# Helix by helix: what makes a binder better against an Omp19-domain alkaline proteinase inhibitor

The target is an alkaline proteinase inhibitor/outer membrane lipoprotein Omp19 domain-containing protein.

Target sequence: MNTANRFIKAMACVVAVLFTTTESAMASSLMLLSPAQVAGNWTFYLQGAEQDACTVKLKKDRTFSAQARCLHAWLGRTPTTWSPTPDGILLIAKDGTQSLFLALREAGLYEGAVDGAKTLIMKRAHIQSVN

Starting binder sequence: DKIELARIYAGFVDRPLSIIEDMLAKNDKDYAFYEKLADQILEGLAITNNLLRSAEPKSEEERRQVKELWKLFYSHIARFLRAMPEVAARAAND

Structure prediction before any mutation:
Amino acid sequence: MNTANRFIKAMACVVAVLFTTTESAMASSLMLLSPAQVAGNWTFYLQGAEQDACTVKLKKDRTFSAQARCLHAWLGRTPTTWSPTPDGILLIAKDGTQSLFLALREAGLYEGAVDGAKTLIMKRAHIQSVN
Amino acid sequence: DKIELARIYAGFVDRPLSIIEDMLAKNDKDYAFYEKLADQILEGLAITNNLLRSAEPKSEEERRQVKELWKLFYSHIARFLRAMPEVAARAAND
Repeated sequence: MNTANRFIKAMACVVAVLFTTTESAMASSLMLLSPAQVAGNWTFYLQGAEQDACTVKLKKDRTFSAQARCLHAWLGRTPTTWSPTPDGILLIAKDGTQSLFLALREAGLYEGAVDGAKTLIMKRAHIQSVN
Repeated sequence: DKIELARIYAGFVDRPLSIIEDMLAKNDKDYAFYEKLADQILEGLAITNNLLRSAEPKSEEERRQVKELWKLFYSHIARFLRAMPEVAARAAND
């Protein structure tokens, strides 16, 4: 099947979406992480400047610990809530607008472009076992 | 909550749609990436449709929210159906 035929097939599939329900498609490709799965301690830093990292707790109720104030320097405002998406995480300002979208790169690692073409890294901070 | 989940997935679909629209505007030729984005859109639309069809709004506010999400859903379908013929035509010429 050539490349053009794939996109023609995609158009036909949109019509099929209107007339079918399929749980198998919902289960296999796009997984929305729950707030409980994302909650925890995360380290934020600009790429290349990990020594200036800030650790923030993402709470299960989709809010932040007070340490989120450190993000103001990079975002221009302090986010107040967050929301997982199928492709990453949204940081949301008090007025409901998006402060930043960070794309999921791998388990425990998000990246988003910030002002000035810099990359903000959001990496899960695990309390390592001392054993 | 099905209405909240539908909002999340319907909102998600805007991103791969916007990327395809931007790629078309730039005459981007990464057709494998177009295909990946199209697959994400189709799956997101399928999930949104299923959630909205099974939603059980219990207040006037929730009924209003479901109506707005259906409008968003159909607007995404219209954007997708405008974009895919363009992608297909360009792929056929390359």

Nothing here was measured: the structures are computed models, and each change in binding reflects how a structure prediction model rated that variant's interface.

## Binder helix 1 and the target's loops

Trial 1 combined I8M and F12W. Where these were made, this binder's predicted affinity slipped, so the starting design stayed the best. Both residues sit on helix 1. Ile8 had packed on the target's Leu32 and Pro86, and Phe12 on Leu30, Pro86 and Asp87. The variant had no confidently placed interface. Trp is bulkier than Phe, so crowding is a possible reason.

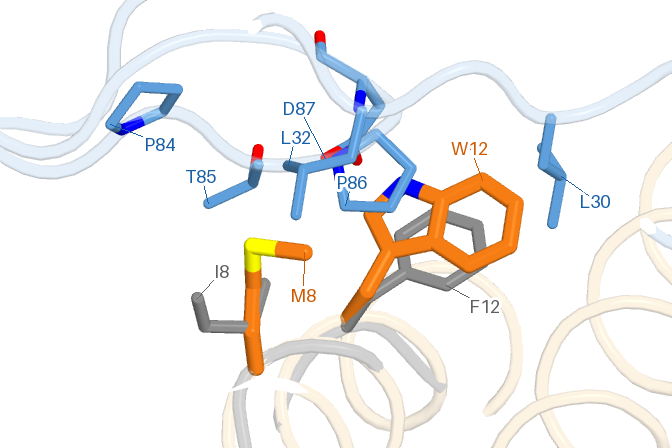
Mutations I8M and F12W near target residues Leu30, Leu32, Pro86 and Asp87, with the old side chains gray, the new ones orange and the target blue. In every panel, a dashed line is a polar contact in that particular model; the text follows the consensus of the predictions, so the two can differ.

Trial 2 changed I8V, R15M and E35R. Effect on the binder's predicted hold on the target: looser, and the starting design stayed in place. Arg15 had formed a salt bridge with the target's Asp87 and an H-bond to Thr85, while Glu35, on helix 2, had paired with the target's Arg6. No reliable pose came back. Met cannot replace Arg15's charge, and E35R set two positive charges against each other, which probably hurt.

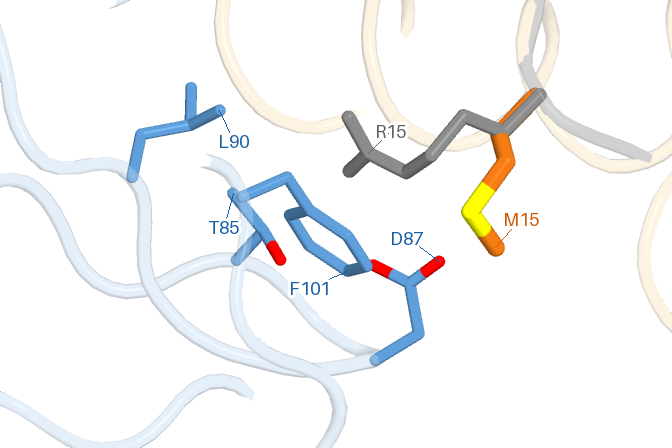
Mutation R15M, with target residues Thr85, Asp87, Leu90 and Phe101.

Trial 3 paired Y9V with E35Q. Together, within the binding region of the binder, they were predicted to disfavor binding to the target, and the starting design was kept. Tyr9 had packed on the target's Leu32 and Pro86, and Glu35 on Arg6 and Phe7. The model could not place this variant with confidence. Gln is neutral, so losing the salt bridge to Arg6 is a likely contributor, though Y9V changed alongside it.

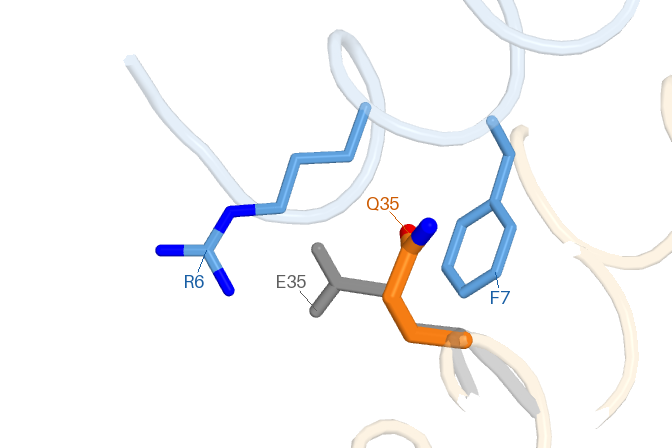
Mutation E35Q beside target residues Arg6 and Phe7.

## Binder helices 2 and 3 over the target's helix

Trial 4 made Y34L and Y74F. Where both were made, this binder's predicted affinity climbed, and the pair was carried forward as the best design so far. Leu34 still packed on the target's Phe7, and Phe74 still packed on Leu18. Both mutations removed a hydroxyl beside a hydrophobic target residue, which may be why the change suited this surface. The trial cannot say which one mattered more.

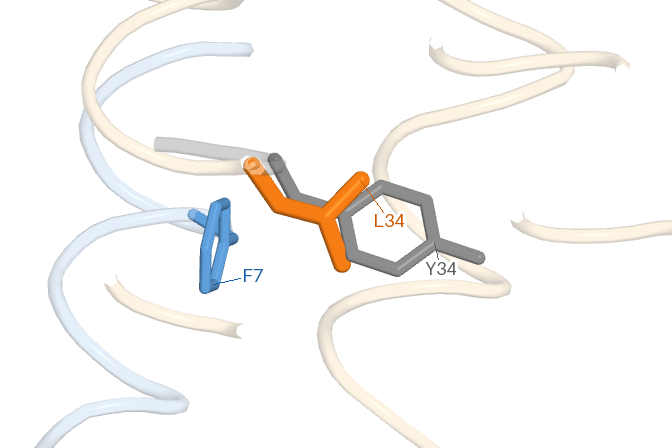
Mutation Y34L next to target residue Phe7.

Trial 5 changed I19K, P85A and V87S. Effect on the binder's predicted hold on the target: much tighter, and all three were carried forward. Residue 19 had no steady target contact before or after. On helix 3, Ala85 kept Pro85's packing on the target's Met11, and Ser87 kept Val87's packing on Phe7. Nearby, Met84 gained packing on Ala10, while Ile77 lost Leu18. These modest shifts don't explain so large a gain, and no single mutation can be credited.

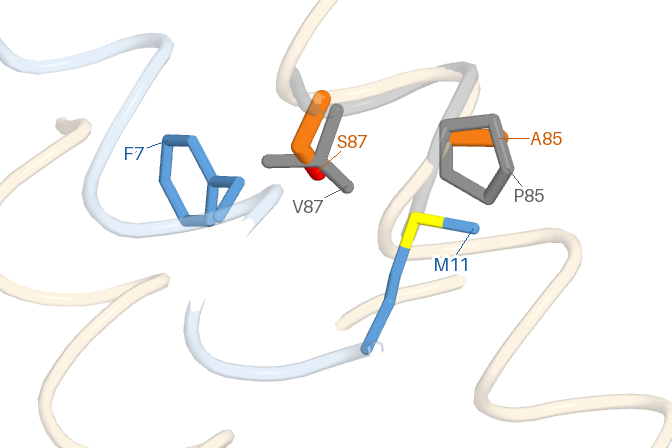
Mutations P85A and V87S near target residues Phe7 and Met11.

Trial 6 brought Y9R, L45R and A46I. This trio within the binding region was predicted to disfavor binding to the target strongly, and it was dropped. In the best design so far, Tyr9's side chain H-bonded to the backbone of the target's Leu30 and packed on Pro86. Leu45 only grazed Val17, and Ala46 packed on Val17 and Thr22. None of this survived in a trustworthy pose. Two new positive charges in largely hydrophobic surroundings are a plausible cause.

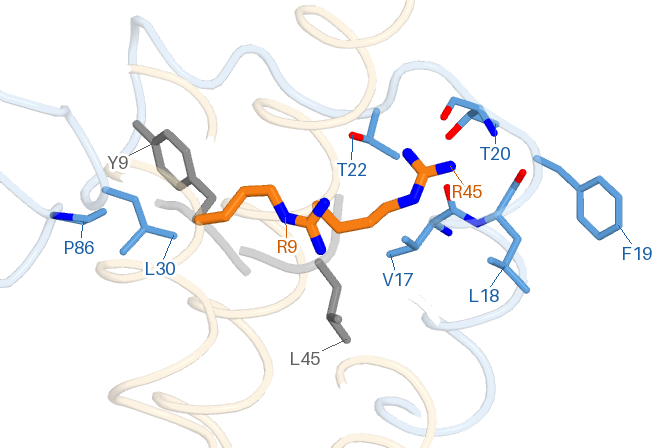
Mutations Y9R and L45R, with target residues including Val17, Leu18, Leu30 and Pro86.

Trial 7 combined R53Y, F80W and M84Q. Where they were made, this binder's predicted affinity slipped, and the best design so far stood. Arg53, on helix 2, lost its H-bond to the backbone of the target's Leu18. Trp80 gained an H-bond to the backbone of Met11 but no longer packed on Ala10, and Gln84 kept only Met11 of Met84's three partners, Phe7, Ala10 and Met11. Polar Gln probably suited that greasy patch less well.

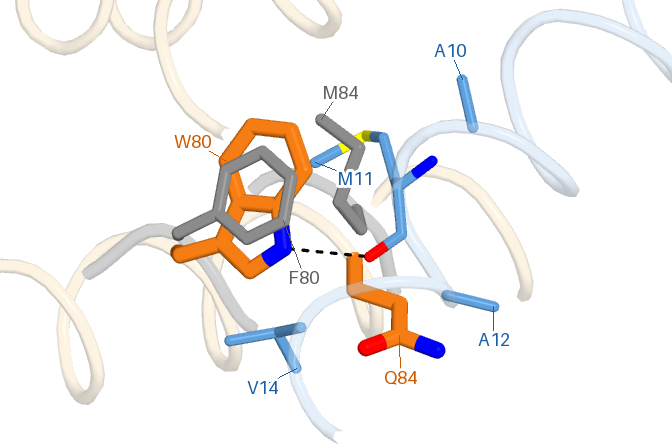
Mutations F80W and M84Q around target residues Ala10, Met11 and Val14.

Trial 8 changed N49V, M84F and A88I. Effect on the binder's predicted hold on the target: far looser, so none was kept. Asn49 had lightly touched the target's Val17, Leu18 and Thr20, while Ala88 had packed on Ile8. The interface could no longer be placed with confidence. Ile is much larger than Ala, so a clash at position 88 is possible.

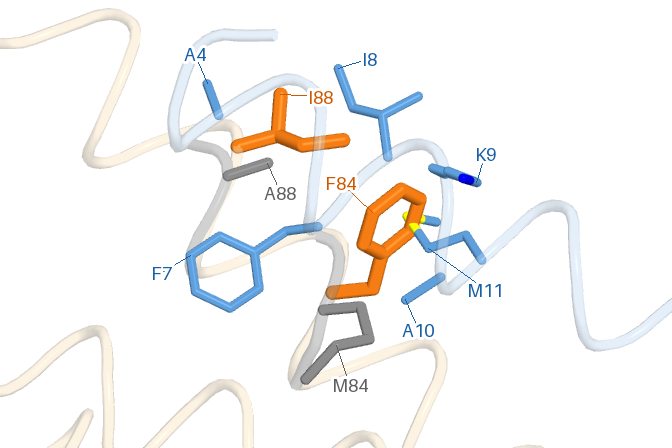
Mutations M84F and A88I beside target residues including Phe7, Ile8, Ala10 and Met11.

## The end of the target's helix and the loops beyond

Trial 9 made E4N, N49Q and F73Y. They were predicted to disfavor binding to the target, and the best design so far remained. Gln49 actually gained packing on the target's Val17 and an H-bond to its backbone, and Tyr73 still packed on Leu18. Asn4 lost Glu4's faint contact with Arg62 and Ser83. The listed contacts don't account for the drop.

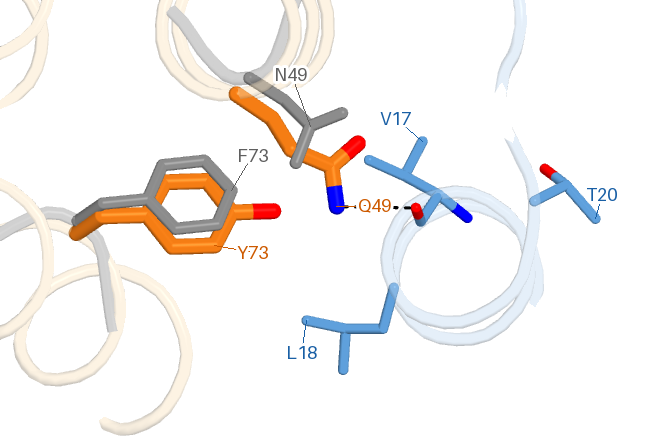
Mutations N49Q and F73Y near target residues Val17, Leu18 and Thr20.

Trial 10 tried I8L, F12Y and R53E. With these in place, this binder's predicted affinity slipped a long way, and they were discarded. Ile8 had packed on the target's Leu32 and Thr85, and Phe12 on Leu30, Pro86 and Asp87. No dependable pose remained. R53E reversed the charge of a side chain that had H-bonded to the backbone of Leu18, a likely but unproven contributor.

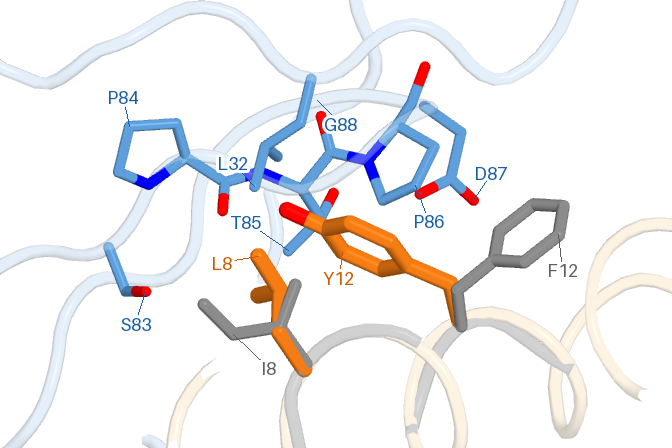
Mutations I8L and F12Y, with target residues including Leu32, Thr85, Pro86 and Asp87.

Trial 11 changed F12H, Y31R and S87Q. Effect on the binder's predicted hold on the target: far looser, and the best design so far was unchanged. Tyr31, on helix 2, had packed on the target's Thr3 and Phe7, and Ser87 on Phe7. The model lost confidence in the whole arrangement. His and Arg are both more polar than the aromatic residues they replaced, which probably suited these hydrophobic contacts poorly.

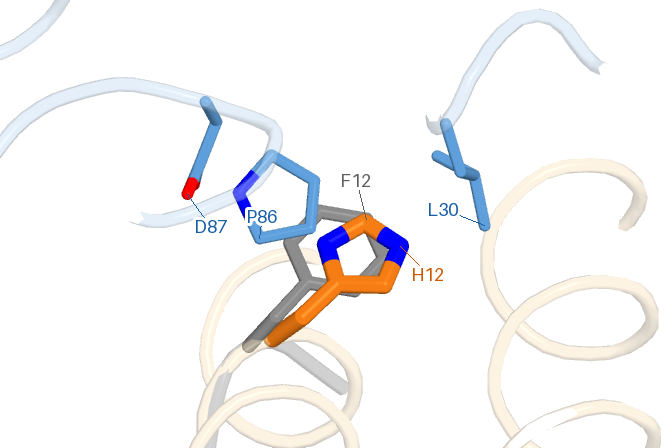
Mutation F12H beside target residues Leu30, Pro86 and Asp87.

Trial 12 brought Y31L, N50L and R53F. The set was predicted to disfavor binding to the target strongly, and it went no further. Asn50 had made light contact with the target's Thr20, Thr21 and Thr22, and Arg53 had H-bonded to Leu18's backbone. The pose became unreliable. Hydrophobic Leu50 and Phe53 could not replace that polar character, a reasonable partial explanation.

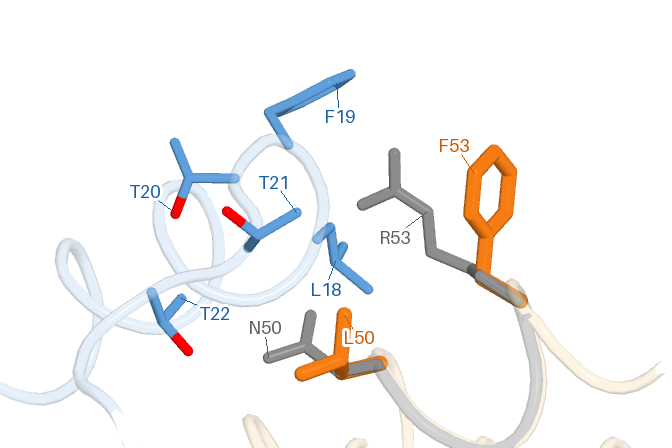
Mutations N50L and R53F near target residues Leu18, Thr20, Thr21 and Thr22.

Trial 13 paired Y9L with L42V. Where both were made, this binder's predicted affinity slipped badly, so neither was retained. Leu42, on helix 2, had packed on the target's Ala10, Cys13 and Val14. Tyr9 had held the backbone of Leu30. No firm pose was left. Leu9 cannot make Tyr9's side-chain H-bond, and Val42 is smaller than Leu42; either could have contributed.

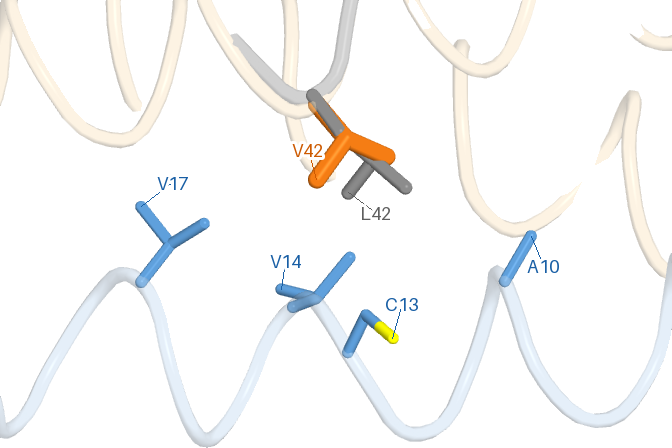
Mutation L42V facing target residues Ala10, Cys13, Val14 and Val17.

Trial 14 changed E43I, G44M and F74M. Effect on the binder's predicted hold on the target: far looser, and the best design so far stayed. Glu43 had H-bonded to the target's Ser28 and Ser29, Gly44 had brushed Leu30, and Phe74 had packed on Leu18. Confidence in the placement vanished. Ile43 cannot H-bond to those serines through its side chain, a likely part of the cost.

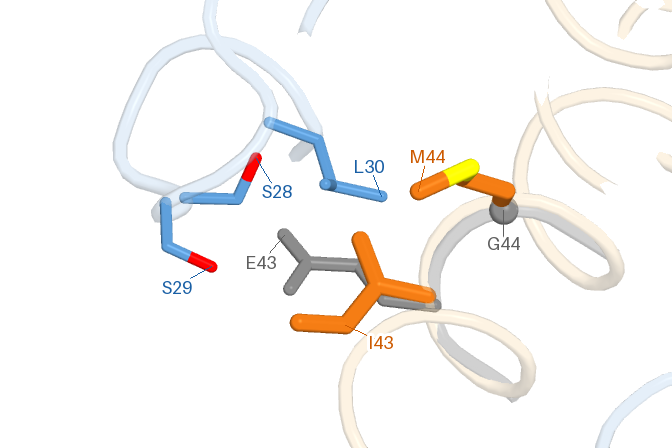
Mutations E43I and G44M by target residues Ser28, Ser29 and Leu30.

## The start of the target's helix, and back along the binder

Trial 15 made Y31F and L34V. Together they were predicted to have a neutral influence on binding to the target, so the best design so far was left as it was. Phe31 still packed on the target's Thr3 and Phe7, and Val34 still packed on Phe7. The aromatic ring at 31 seems to matter more than its hydroxyl.

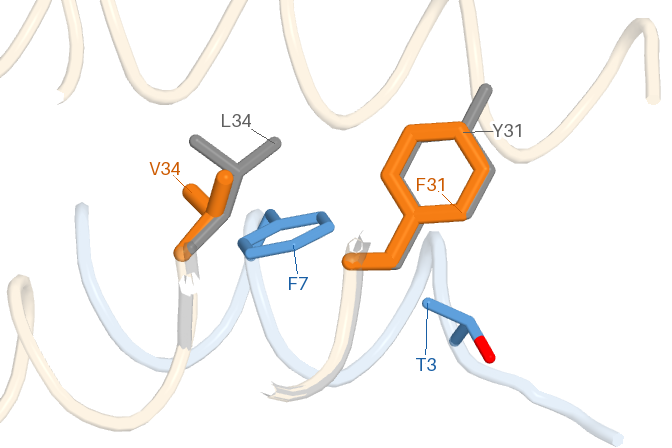
Mutations Y31F and L34V with target residues Thr3 and Phe7.

Trial 16 combined N49A and R82Q. With both made, this binder's predicted affinity slipped severely, and they were rejected. Ala49 lost Asn49's light contacts with the target's Val17, Leu18 and Thr20. Residue 82 had no steady target contact either way, and Phe80 stopped packing on Ala10. Ala's short, nonpolar side chain may be part of the reason, but the loss looks large for such small contact changes.

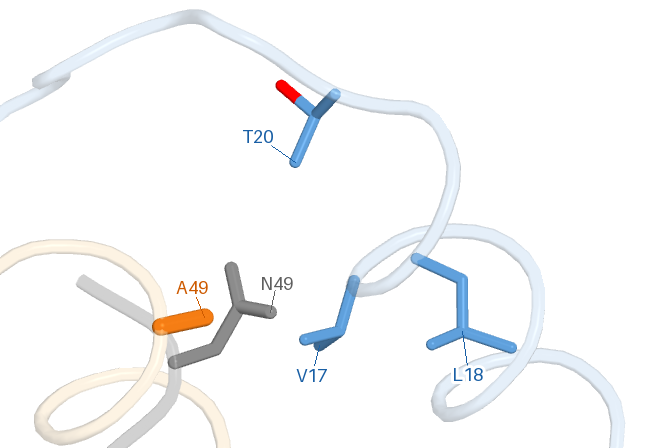
Mutation N49A near target residues Val17, Leu18 and Thr20.

Trial 17 changed Y31D, E35L and F80Q. Effect on the binder's predicted hold on the target: far looser, so the best design so far held. Asp31 kept Thr3 but lost the target's Phe7, Leu35 lost the salt bridge with Arg6, and Gln80 only grazed Met11 and Val14. Swapping aromatic rings for polar side chains probably weakened the hydrophobic packing.

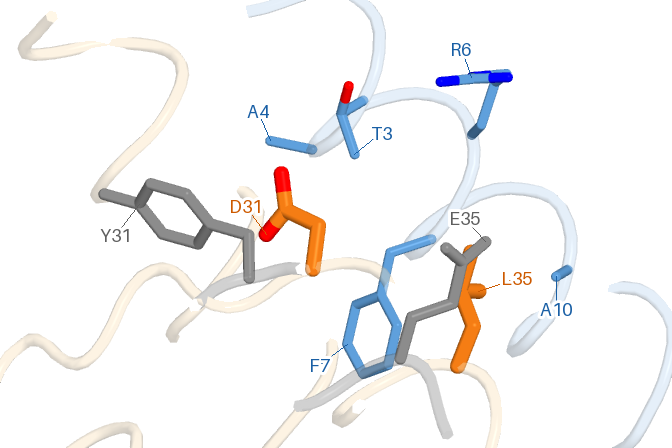
Mutations Y31D and E35L around target residues Thr3, Arg6, Phe7 and Ala10.

Trial 18 made K19R, A46S and R53E. The three were predicted to disfavor binding to the target strongly, and none was adopted. Position 19 again had no steady contact. Ser46 kept the target's Val17 but lost Thr22, and Glu53 lost the H-bond to Leu18's backbone altogether. The reversed charge at 53 is the likeliest suspect, though it was not tested alone.

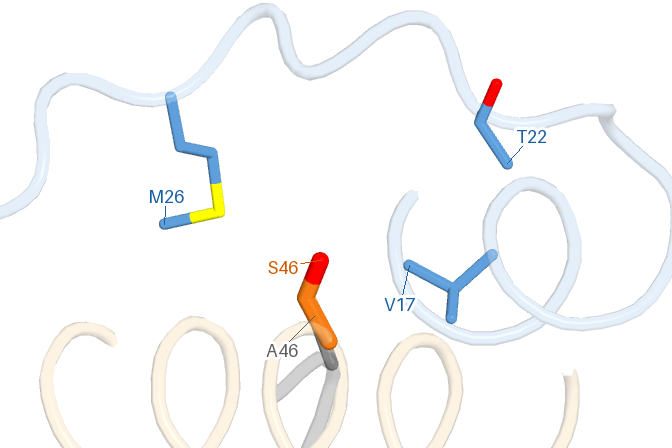
Mutation A46S near target residues Val17, Thr22 and Met26.

Trial 19 changed P16Q, F33K and K71A. Where they were made, this binder's predicted affinity climbed, and all three were carried forward. Gln16, on helix 1, gained an H-bond to the target's Asp87. Residues 33 and 71 had no steady target contact before or after. Some contacts with Leu32 and Ser28 were lost. Gln offers a polar side chain that Pro lacks, so the new H-bond may have helped, but the gain belongs to the set.

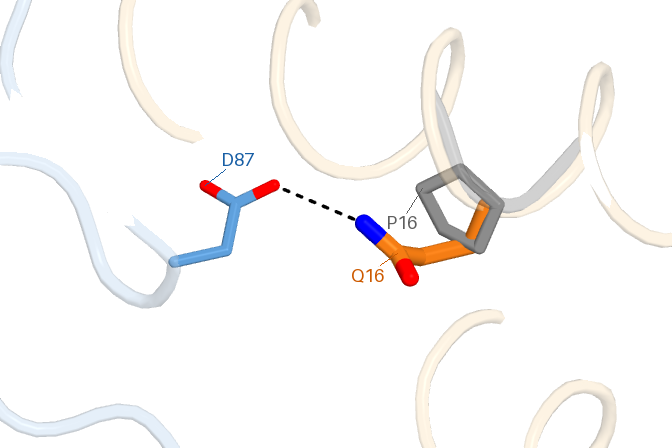
Mutation P16Q beside target residue Asp87.

## The complete interface

The design from trial 19 was the overall best, predicted to bind far better than the start. It carries Y34L, Y74F, I19K, P85A, V87S, P16Q, F33K and K71A.

Final binder sequence: DKIELARIYAGFVDRQLSKIEDMLAKNDKDYAKLEKLADQILEGLAITNNLLRSAEPKSEEERRQVKELWALFFSHIARFLRAMAESAARAAND

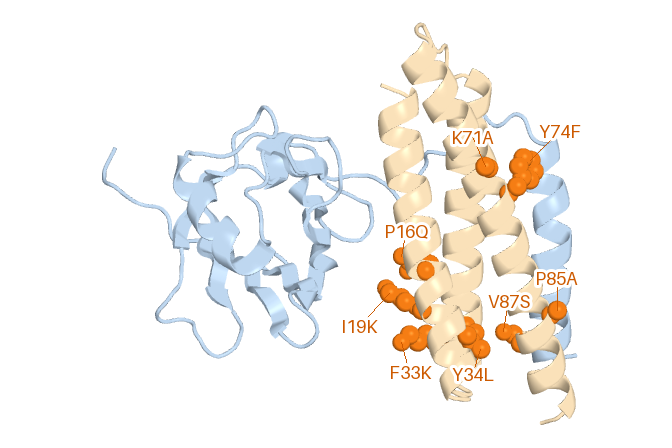
The whole final complex, with the target pale blue, the binder pale orange and the side chains that differ from the start shown as orange spheres.

## What this target wants from a binder

The predictions favor a hydrophobic face along the target's helix. Leu42, Phe80 and Met84 cover its middle, and every replacement tried there came in a losing set. At 31, an aromatic ring is favored: Phe held level, while Arg, Leu and Asp appeared in losing sets. Position 34 accepts Leu, and probably Val. At 74, Phe came in with a gain, and Met with a loss.

Charge and polarity matter at the edges. The predictions favor Glu35 facing the target's Arg6, Arg15 facing Asp87, and Arg53 reaching the backbone of Leu18. Glu43 suits the serines near Leu30, and Asn49 is best left alone, since Val, Gln and Ala all came with losses. Gln16 is a promising addition beside Asp87.

On helix 1, keep Ile8, Tyr9 and Phe12; even close relatives such as I8L and F12Y were in losing sets. Avoid reversing charges at 35 or 53, putting polar groups into the hydrophobic face, or enlarging Ala46 and Ala88. Most of these mutations were tried in company, so treat each position as a strong hint rather than an isolated result.